# Computed redesign of a minibinder against the nuclease YqgF

## The target surface and the starting contacts

The binder covers a mixed surface on bacterial YqgF, the pre-16S rRNA-processing nuclease. Leucine, isoleucine and methionine side chains from two helices form a greasy centre, and lysines, an arginine and asparagines surround it. The target chain shown may be one domain of the full protein.

Target sequence: MTTEKRRWILAIDPGRAKVGYAQVYDDFSHGEMGVAELTGLSSVLKKFCKNTEDPPFAIVVGSGTASNIICKLFKNMDTGISIKFQNEKNTTLMARERYFEENPPKGLFKLIPRGLLSPGEAIDGYAAWIIGEKYMKELSKA

Starting binder, 63 residues: MKITEEELEMALKTMYRLIEAIERGEIDIDLDSMSDEELVRFLLEVYRRDRRNGGAAAAAAAQ

Folding the sequences together gives this model.
């Protein structure tokens, strides 16, 4: 039971200034996720995709202005990992919902409707999780 | 063509700067029409020229 490794993908949500990332497993749960500056994307790839015994089976890039170009750049890296595109819309609202499910408001903030709360800078990681989840769900239907 | 992590960072910086310039109407380049290898070479060339010329190389590279 504990000797089996769950398969996972690295989901990428390319923003204009920041990039969200998430490990997404085949049971749709997430592992490590977060937000990187544009210049930190290579470090994210190095961390998850190089010199590891547990690489992702794909890097999944979400829809965005630069997504096609980012996919082309990733293909020129020598990772040996498939680069896939996932067309996903309306992730911001879903990301807010999942953020607050994992980070419920505390103290007096419980009295404020979620629509008025700010999730902070972590929301892009949750958007990446949604991208990866959709990819994995579509993959399981095949 | 294979690129290093440093080259990936250089290409990414250039790509975002070019996309912003395209969106502002300052240049007209079709990055999506380039092959994977052409795109990498172009972005790195623009990066290196921008380093020498203080940011003017993107407009010249559109020529």
């Amino acid at each position: 039971m504990t000797t089996e490794k769950r398969r996972w993908i690295l989901a990428i949500d390319p923003g204009r200034a920041k990039v969200g990332y998430a490990q997404v497993y085949d049971d749709f749960s997430h592992g490590e996720m977060g937000v990187a500056e544009l210049t930190g994307l290579s470090s994210v790839l190095k961390k998850f995709c190089k010199n590891t015994e547990d690489p992702p089976f794909a890097i999944v890039v979400g829809s965005g202005t630069a997504s096609n170009i980012i996919c082309k750049l990733f293909k020129n890296m020598d990772t040996g990992i498939s680069i896939k595109f996932q067309n996903e819309k309306n992730t911001t609202l879903m990301a807010r919902e999942r953020y607050f499910e994992e980070n419920p408001p505390k103290g007096l903030f419980k009295l404020i409707p979620r629509g008025l709360l700010s999730p902070g800078e972590a929301i892009d990681g949750y958007a990446a999780w949604i991208i990866g989840e959709k990819y994995m769900k579509e993959l399981s239907k095949a | 063509m294979k690129i290093t992590e440093e080259e990936l960072e250089m290409a990414l910086k250039t790509m975002y700067r070019l996309i912003e310039a395209i969106e502002r109407g300052e240049i007209d380049i079709d990055l999506d029409s380039m092959s994977d290898e052409e795109l990498v070479r172009f972005l790195l060339e623009v990066y290196r020229r921008d380093r020498r010329n203080g940011g003017a190389a993107a407009a010249a590279a559109a020529q």

In the starting model, the binder's first helix crossed the greasy centre. Its Leu8, Ala11 and Leu12 met target Leu73, and its Met15 met target Ile69 and Ile70. At the rim, binder Glu5 paired with target Lys46 and binder Glu23 with target Arg16. The second helix and the loop before it lay along target Asn68, Lys72 and Asn76.

None of these binders was made or assayed; structures and outcomes alike are computed, and every effect on binding is a prediction. Each design was compared with the baseline, the best design up to that point.

## The greasy centre: Leu73, Ile69 and Ile70

Per the run, E9D/A11D/L39K/V40L appeared to compromise predicted binding severely, so the baseline stayed as it was. In the baseline, Glu9 touched target Thr39 and hydrogen-bonded to Ser42, Ala11 lay on Leu73, Leu39 covered Ile69 and Lys72, and Val40 met Asn76. The variant could not be placed with confidence, so its new contacts are unknown. A likely contributor was charge brought to nonpolar ground by Asp11 and Lys39, though the four mutations were not separated.

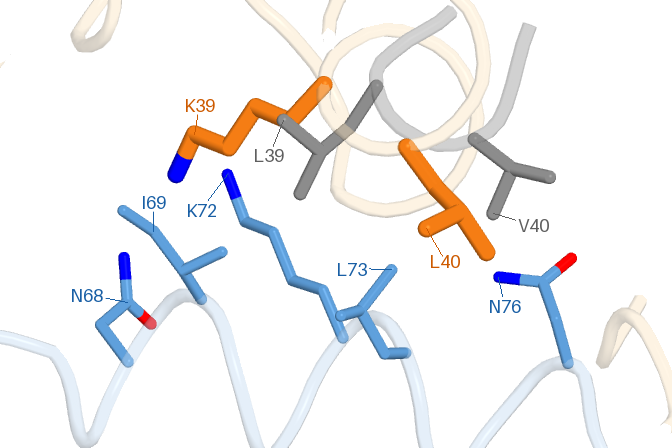
Close-up of L39K and V40L laid onto the earlier design's pose, with the old side chains gray, the new ones orange and target residues including Ile69, Lys72, Leu73 and Asn76 blue. In every panel, a dashed line is a polar contact in that particular model; a bond that most other predictions lack is treated as absent in the text.

Our calculations indicated that E9V/A11P/L12I/M15Y strongly disfavored complex formation with the target, and none of the four was kept. Leu12 had touched target Leu38, Leu41 and Leu73, while Met15 had covered Ala66, Ile69 and Ile70. No dependable placement emerged for the variant. Proline commonly disrupts helices, so Pro11, in the middle of the first helix, may have harmed the binder's own fold; the other three changes remain possible causes.

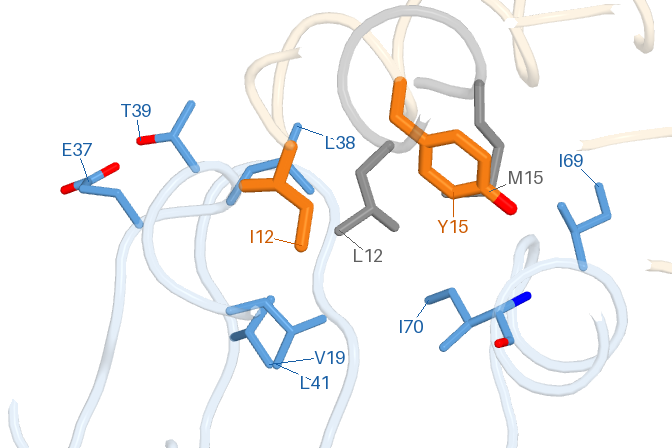
Close-up of M15Y and L12I laid onto the earlier design's pose, near target Leu38, Leu41, Ile69 and Ile70.

Computed for A11N/M15V/L39W: weaker binding to the target. The baseline was retained. These positions had supplied nonpolar contacts to target Leu73, to Ala66, Ile69 and Ile70, and to Ile69 and Lys72, respectively. The replacements had no reliably modelled contacts. One plausible reason is that Val15, smaller than methionine, covered less of the isoleucine patch, but the design does not isolate it from Asn11 or Trp39.

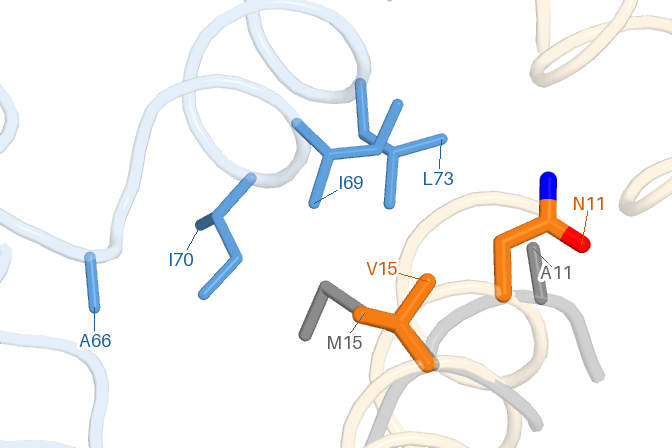
Close-up of M15V and A11N near target Ala66, Ile69, Ile70 and Leu73.

Per the run, M15R/I19L/E23R/L39F appeared to compromise predicted binding severely, and the baseline was unchanged. Met15 had covered the isoleucine patch, Ile19 had touched target Thr65 and Ala66, and Glu23 had formed a salt bridge with target Arg16. The model did not settle on a trustworthy arrangement for the variant. E23R probably replaced an attraction with repulsion between two arginines, although M15R, I19L and L39F changed at the same time.

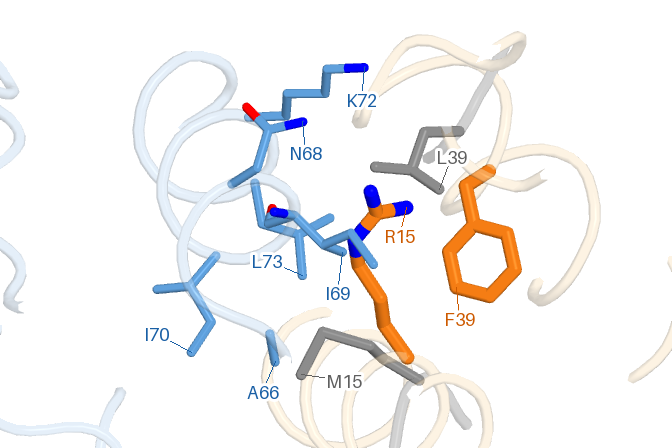
Close-up of M15R and L39F laid onto the earlier design's pose, near target Ile69, Ile70, Lys72 and Leu73.

## The rim: target Arg16, Leu38 and the lysines

Our calculations indicated that K13H/Y16M/D36Y disfavored complex formation with the target, and the baseline stood. Lys13 had rested on target Thr39, and Asp36 on Lys72. Tyr16 had touched target Arg16 and Leu38, its side chain hydrogen-bonding to the backbone of target Gly15. What replaced these contacts could not be modelled confidently. Tyr36 may have been too bulky beside Lys72, but any of the three mutations could have been responsible.

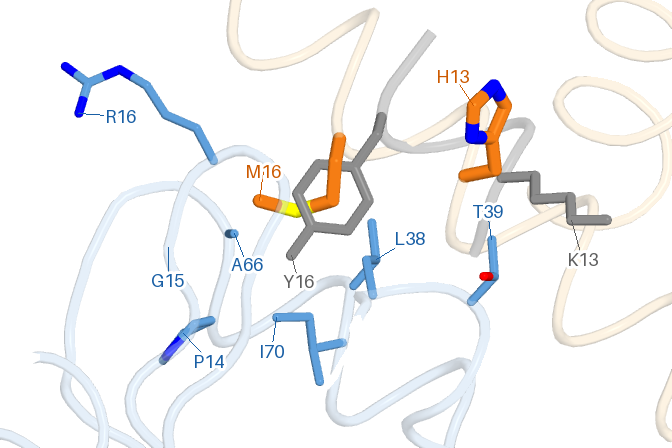
Close-up of Y16M and K13H near target Gly15, Arg16, Leu38 and Thr39.

Computed for E23I: weaker binding to the target. Glu23 was kept. This mutation was made alone, so the predicted loss belongs to it. Glu23 sat near the end of the first helix and formed a salt bridge with target Arg16; isoleucine has no charge to offer that arginine, which probably explains the loss. The variant's own contacts were not confidently resolved.

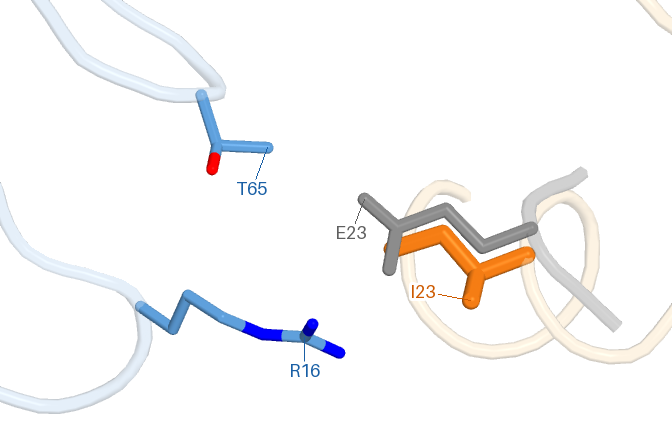
Close-up of E23I near target Arg16 and Thr65.

Per the run, T4S/E5D/D36N appeared to be neutral for predicted binding, and the baseline was not replaced. Glu5 had paired with target Lys46; the shorter Asp5 paired with Lys50 instead, while binder Glu6 took up the salt bridge to Lys46. Asn36 kept the contact with Lys72, and position 4 went from a marginal touch on Met77 to no steady contact. Tyr16 lost its hydrogen bond to the target's Gly15 backbone. Retained acidity opposite the lysines may have helped balance the small losses.

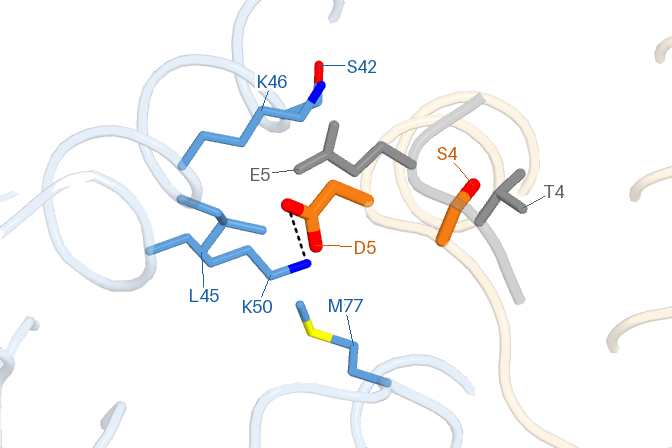
Close-up of E5D and T4S near target Ser42, Lys46, Lys50 and Met77.

Our calculations indicated that Y16R strongly favored complex formation with the target, and Arg16 entered the baseline. The mutation was made alone. Tyrosine's contact with target Arg16 and its hydrogen bond to the Gly15 backbone both disappeared, while binder Arg16 still lay against target Leu38. Nearby, Met15 gained contact with Leu38 as Leu12 lost it. The listed contacts do not account for so large a predicted gain; a long, charged side chain may simply suit this polar edge better.

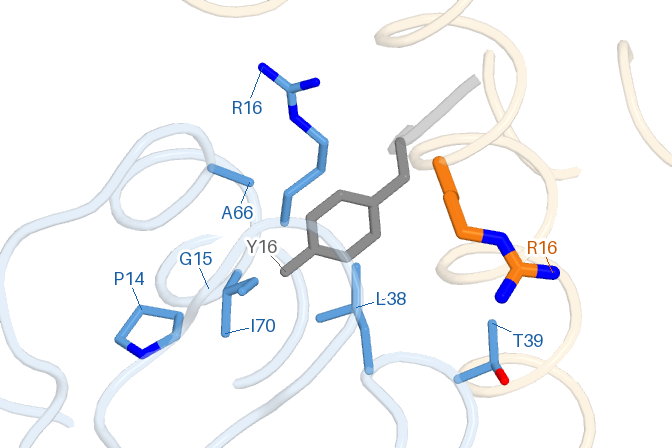
Close-up of Y16R near target Gly15, Arg16, Leu38 and Thr39.

## The second helix and its loop: Asn68, Lys72 and Asn76

Computed for D36A: weaker binding to the target. Asp36 was therefore retained. Alanine still touched target Lys72, and its backbone gained a hydrogen bond to Asn76, while neighboring Leu39 gained contact with Leu73. These additions did not bring a predicted benefit. The loss of a polar side chain near Lys72 may have outweighed them, though the contacts alone do not settle it.

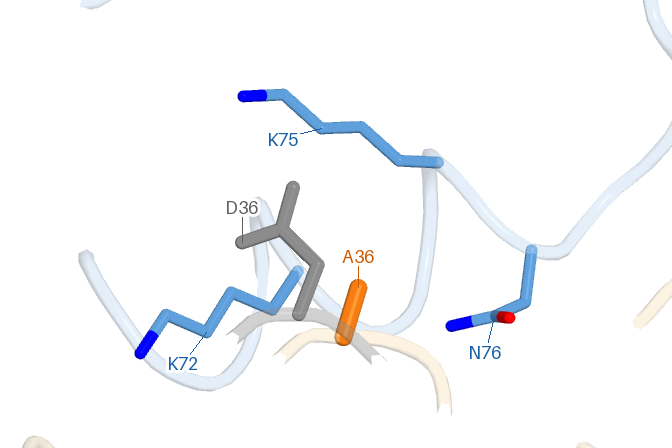
Close-up of D36A near target Lys72, Lys75 and Asn76.

Per the run, D32E/L39V appeared to boost predicted binding, and both mutations joined the baseline. Asp32 had hydrogen-bonded to target Asn68; Glu32 gave that up but touched Ile69, and its backbone kept a hydrogen bond to Lys72. Val39 preserved leucine's contacts with Ile69 and Lys72. The Asp36 backbone also gained a hydrogen bond to Asn76, and Val40 gained contact with Leu73. Glutamate's extra length may have helped it reach Ile69, but the two mutations were not tested apart.

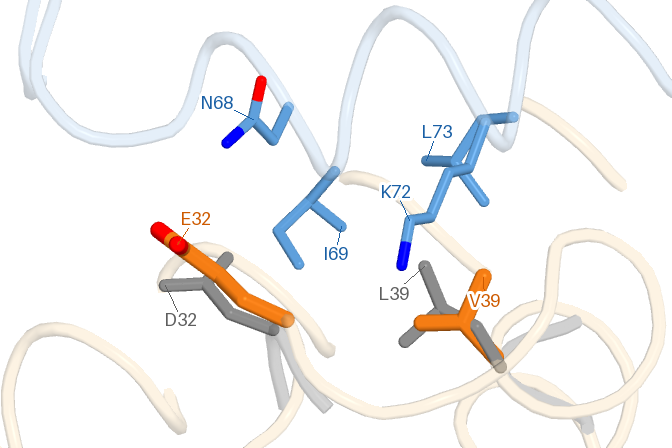
Close-up of D32E and L39V near target Asn68, Ile69, Lys72 and Leu73.

Our calculations indicated that E7Q/L18I/R52A was neutral toward complex formation with the target, and the baseline was left alone. None of these residues, two in the first helix and one in the second, had a steady target contact before or after mutation. That distance from the interface probably explains the small effect. The backbone hydrogen bond from Glu32 to target Lys72 was lost in the model, without a clear predicted cost.

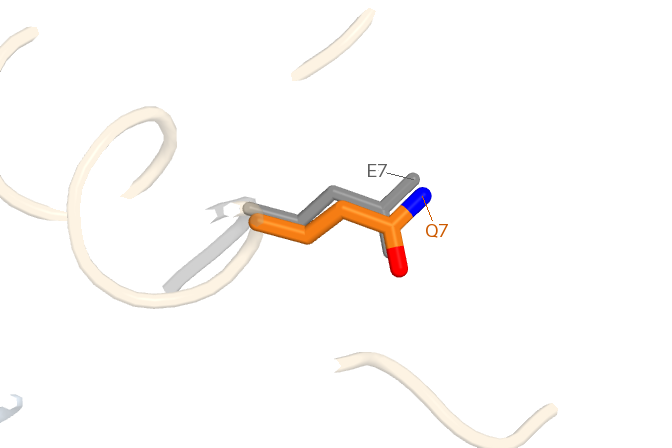
Close-up of E7Q, with no target residue close enough to be drawn.

Computed for M1A: unaltered binding to the target. Met1 remained in the baseline. At this end of the chain, both methionine and alanine made only a marginal touch on target Asn76, which fits the flat result. Lys2 gained contact with Asn76 and a side-chain hydrogen bond to the backbone of Lys75, while Val39 lost its contact with Ile69.

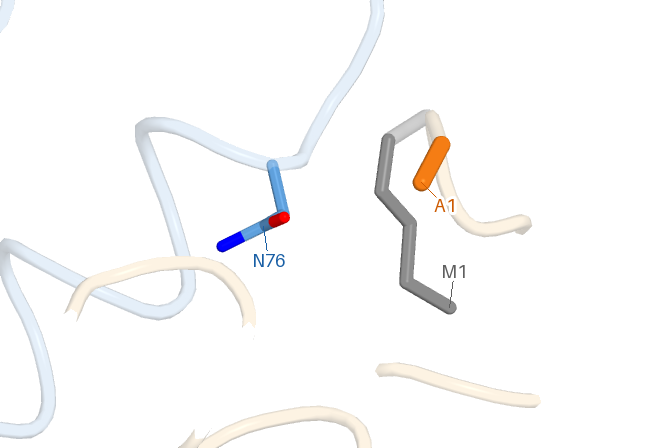
Close-up of M1A near target Asn76.

Per the run, D36A/E37D/V40T appeared to boost predicted binding, and all three mutations were carried forward. Ala36 kept the contact with target Lys72 and the backbone hydrogen bond to Asn76. Asp37 and Thr40 each added a hydrogen bond to Asn76, where Glu37 had touched it only marginally and Val40 had made nonpolar contact; Thr40 also stayed on Leu73. Polar side chains probably suited the asparagine. D36A alone had weakened predicted binding in an earlier baseline, so the gain may depend on its companions or on the changed background.

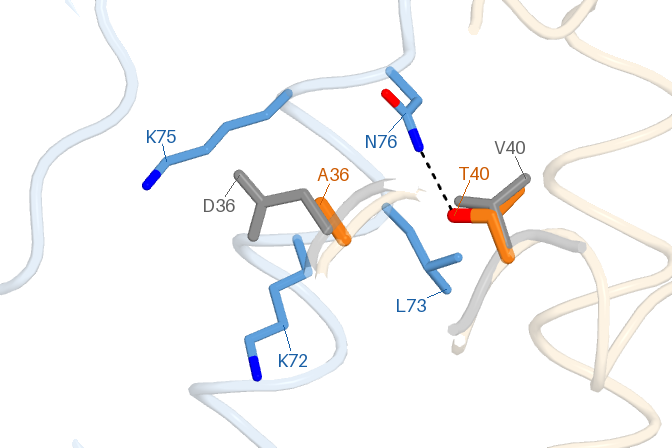
Close-up of D36A and V40T near target Lys72, Leu73, Lys75 and Asn76.

Our calculations indicated that T4N/R17D/I27L/A57D favored complex formation with the target, and all four mutations entered the baseline. Asn4, like Thr4, only grazed target Met77, and the other three positions had no steady target contact before or after. Met1 even lost its contact with Asn76. The interface contacts do not explain this predicted gain, and no single mutation can be credited.

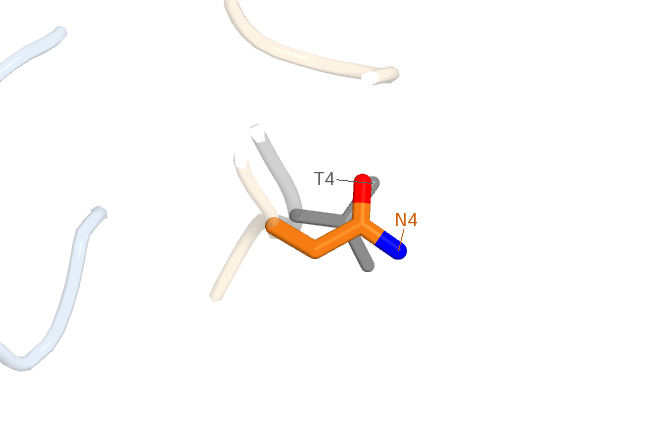
Close-up of T4N, with no target residue close enough to be drawn.

## The first helix along Leu38, Thr39 and Leu73

Computed for E9D/A11K/K13R/R16L: much weaker binding to the target. The baseline was unchanged. By this stage Glu9 only grazed target Thr39 and Ser42, Ala11 met Leu73, Lys13 met Thr39, and binder Arg16 met Leu38. The variant's position on the target remained uncertain. Lys11 would have brought a long, charged side chain to greasy Leu73, a plausible reason for the loss, but the effect of R16L cannot be separated from it.

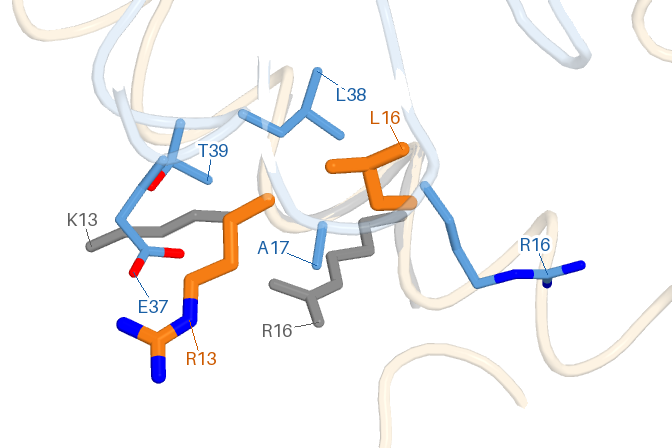
Close-up of R16L and K13R laid onto the earlier design's pose, near target Arg16, Glu37, Leu38 and Thr39.

Per the run, R16K appeared to be neutral for predicted binding, and Arg16 stayed in the baseline. This was a single mutation. Lysine kept both the positive charge and the contact with target Leu38, which probably explains why the exchange made little difference.

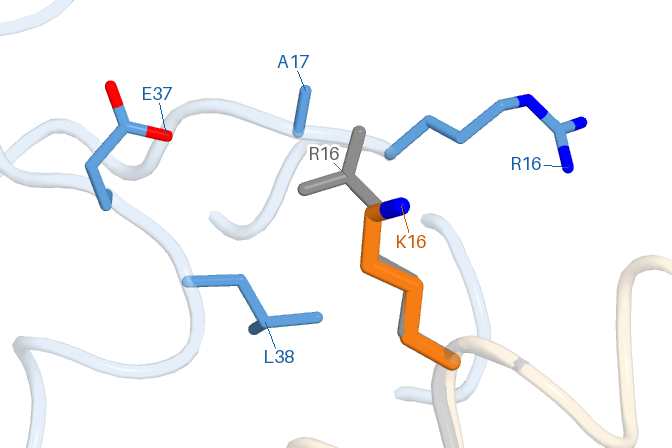
Close-up of R16K near target Arg16, Ala17, Glu37 and Leu38.

Our calculations indicated that K2M/A11G/L12R/R16W strongly disfavored complex formation with the target, and all four mutations were dropped. Lys2 had lain against target Asp78, Ala11 against Leu73, Leu12 against Thr39, Leu41 and Leu73, and binder Arg16 against Leu38. The model offered no secure view of the replacements. Arg12 probably placed an unpaired charge among leucines, though the other mutations may have contributed.

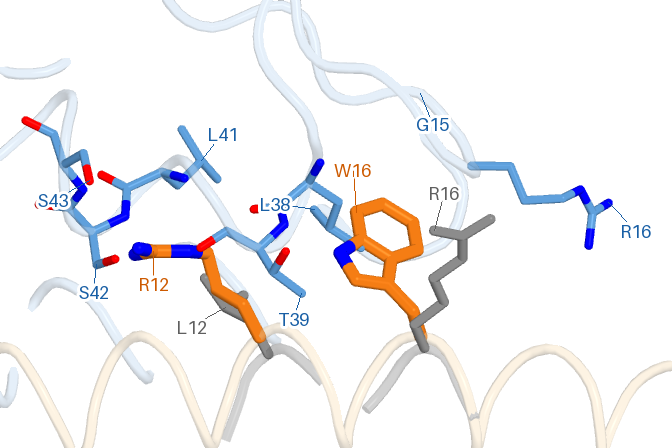
Close-up of R16W and L12R laid onto the earlier design's pose, near target Arg16, Leu38, Thr39 and Leu41.

## The lysine rim and the second helix

Computed for E5W/E23D/A36E: weaker binding to the target. The baseline held. Trp5 spread over target Leu45, Lys46, Cys49, Met77 and Thr79 but lost glutamate's salt bridge to Lys50, a likely cost. Asp23 kept the salt bridge to target Arg16, and Glu36 added one to Lys75. Elsewhere, Leu12 lost Thr39 and Leu73 while gaining Leu38, and Leu8 lost Phe74. More contacts at the mutated sites did not translate into a better prediction.

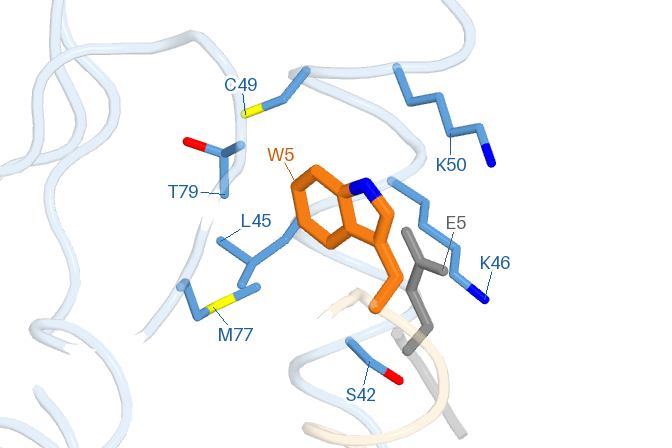
Close-up of E5W near target Leu45, Lys46, Cys49, Lys50 and Met77.

Per the run, E9N/E32Q/A36Y appeared to compromise predicted binding severely, and the baseline was kept. Glu32 had hydrogen-bonded to target Asn68 and touched Ile69, with its backbone bonded to Lys72; Ala36 had sat beside Lys72 with a backbone bond to Asn76. The variant's contacts could not be modelled securely. Replacing small Ala36 with bulky tyrosine may have disturbed this close packing, but E9N and E32Q were not ruled out.

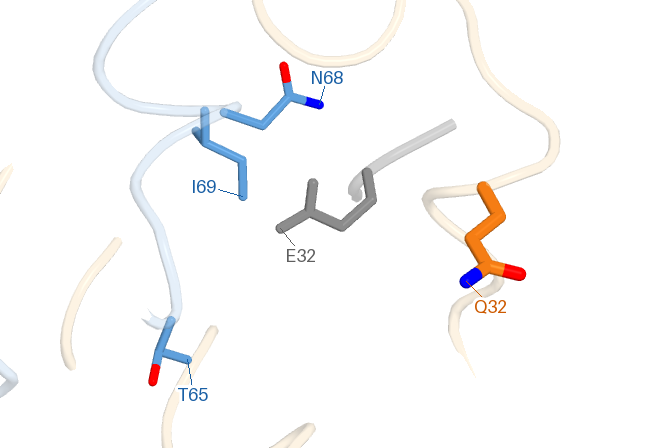
Close-up of E32Q laid onto the earlier design's pose, near target Thr65, Asn68 and Ile69.

## The complete interface

The overall best design carried Y16R, D32E/L39V, D36A/E37D/V40T and T4N/R17D/I27L/A57D. It was predicted to bind far better than the starting design, with a confidently modelled interface.

Final binder: MKINEEELEMALKTMRDLIEAIERGELDIDLESMSADEVTRFLLEVYRRDRRNGGADAAAAAQ

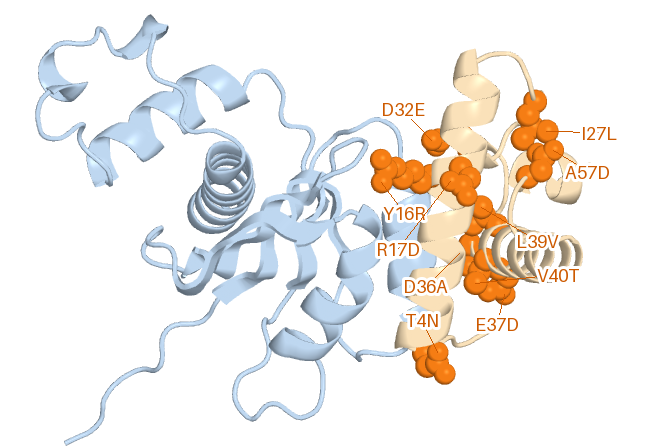
The whole final complex, with the target pale blue, the binder pale orange and the side chains that differ from the start shown as orange spheres.

## What this target wants from a binder

The predictions favor a nonpolar first helix over the greasy centre: leucine at 8 and 12, small alanine at 11 and methionine at 15. Charged, polar, proline or glycine replacements at 11 all appeared in losing designs, as did every replacement at 12 and 15, but always alongside other mutations. Leu8 was never varied.

Evidence is firmer at two rim positions. At 16, arginine was strongly favored over tyrosine and lysine served equally well, so a long, positive side chain beside target Leu38 is the safest choice. At 23, an acid facing target Arg16 is favored, since isoleucine alone weakened predicted binding. An acid at 5 also suits target Lys46 and Lys50; tryptophan there lost, though in company.

Along the second helix, the predictions favor glutamate at 32 with valine at 39, and Ala36 together with Asp37 and Thr40, whose polar groups meet target Asn76. These are best treated as sets, because Ala36 alone did poorly in an earlier baseline. Tyrosine at 36 is best avoided, as are lysine, tryptophan and phenylalanine at 39, though none was tested alone. Finally, T4N/R17D/I27L/A57D is a reminder that some predicted gains have no visible explanation at the interface.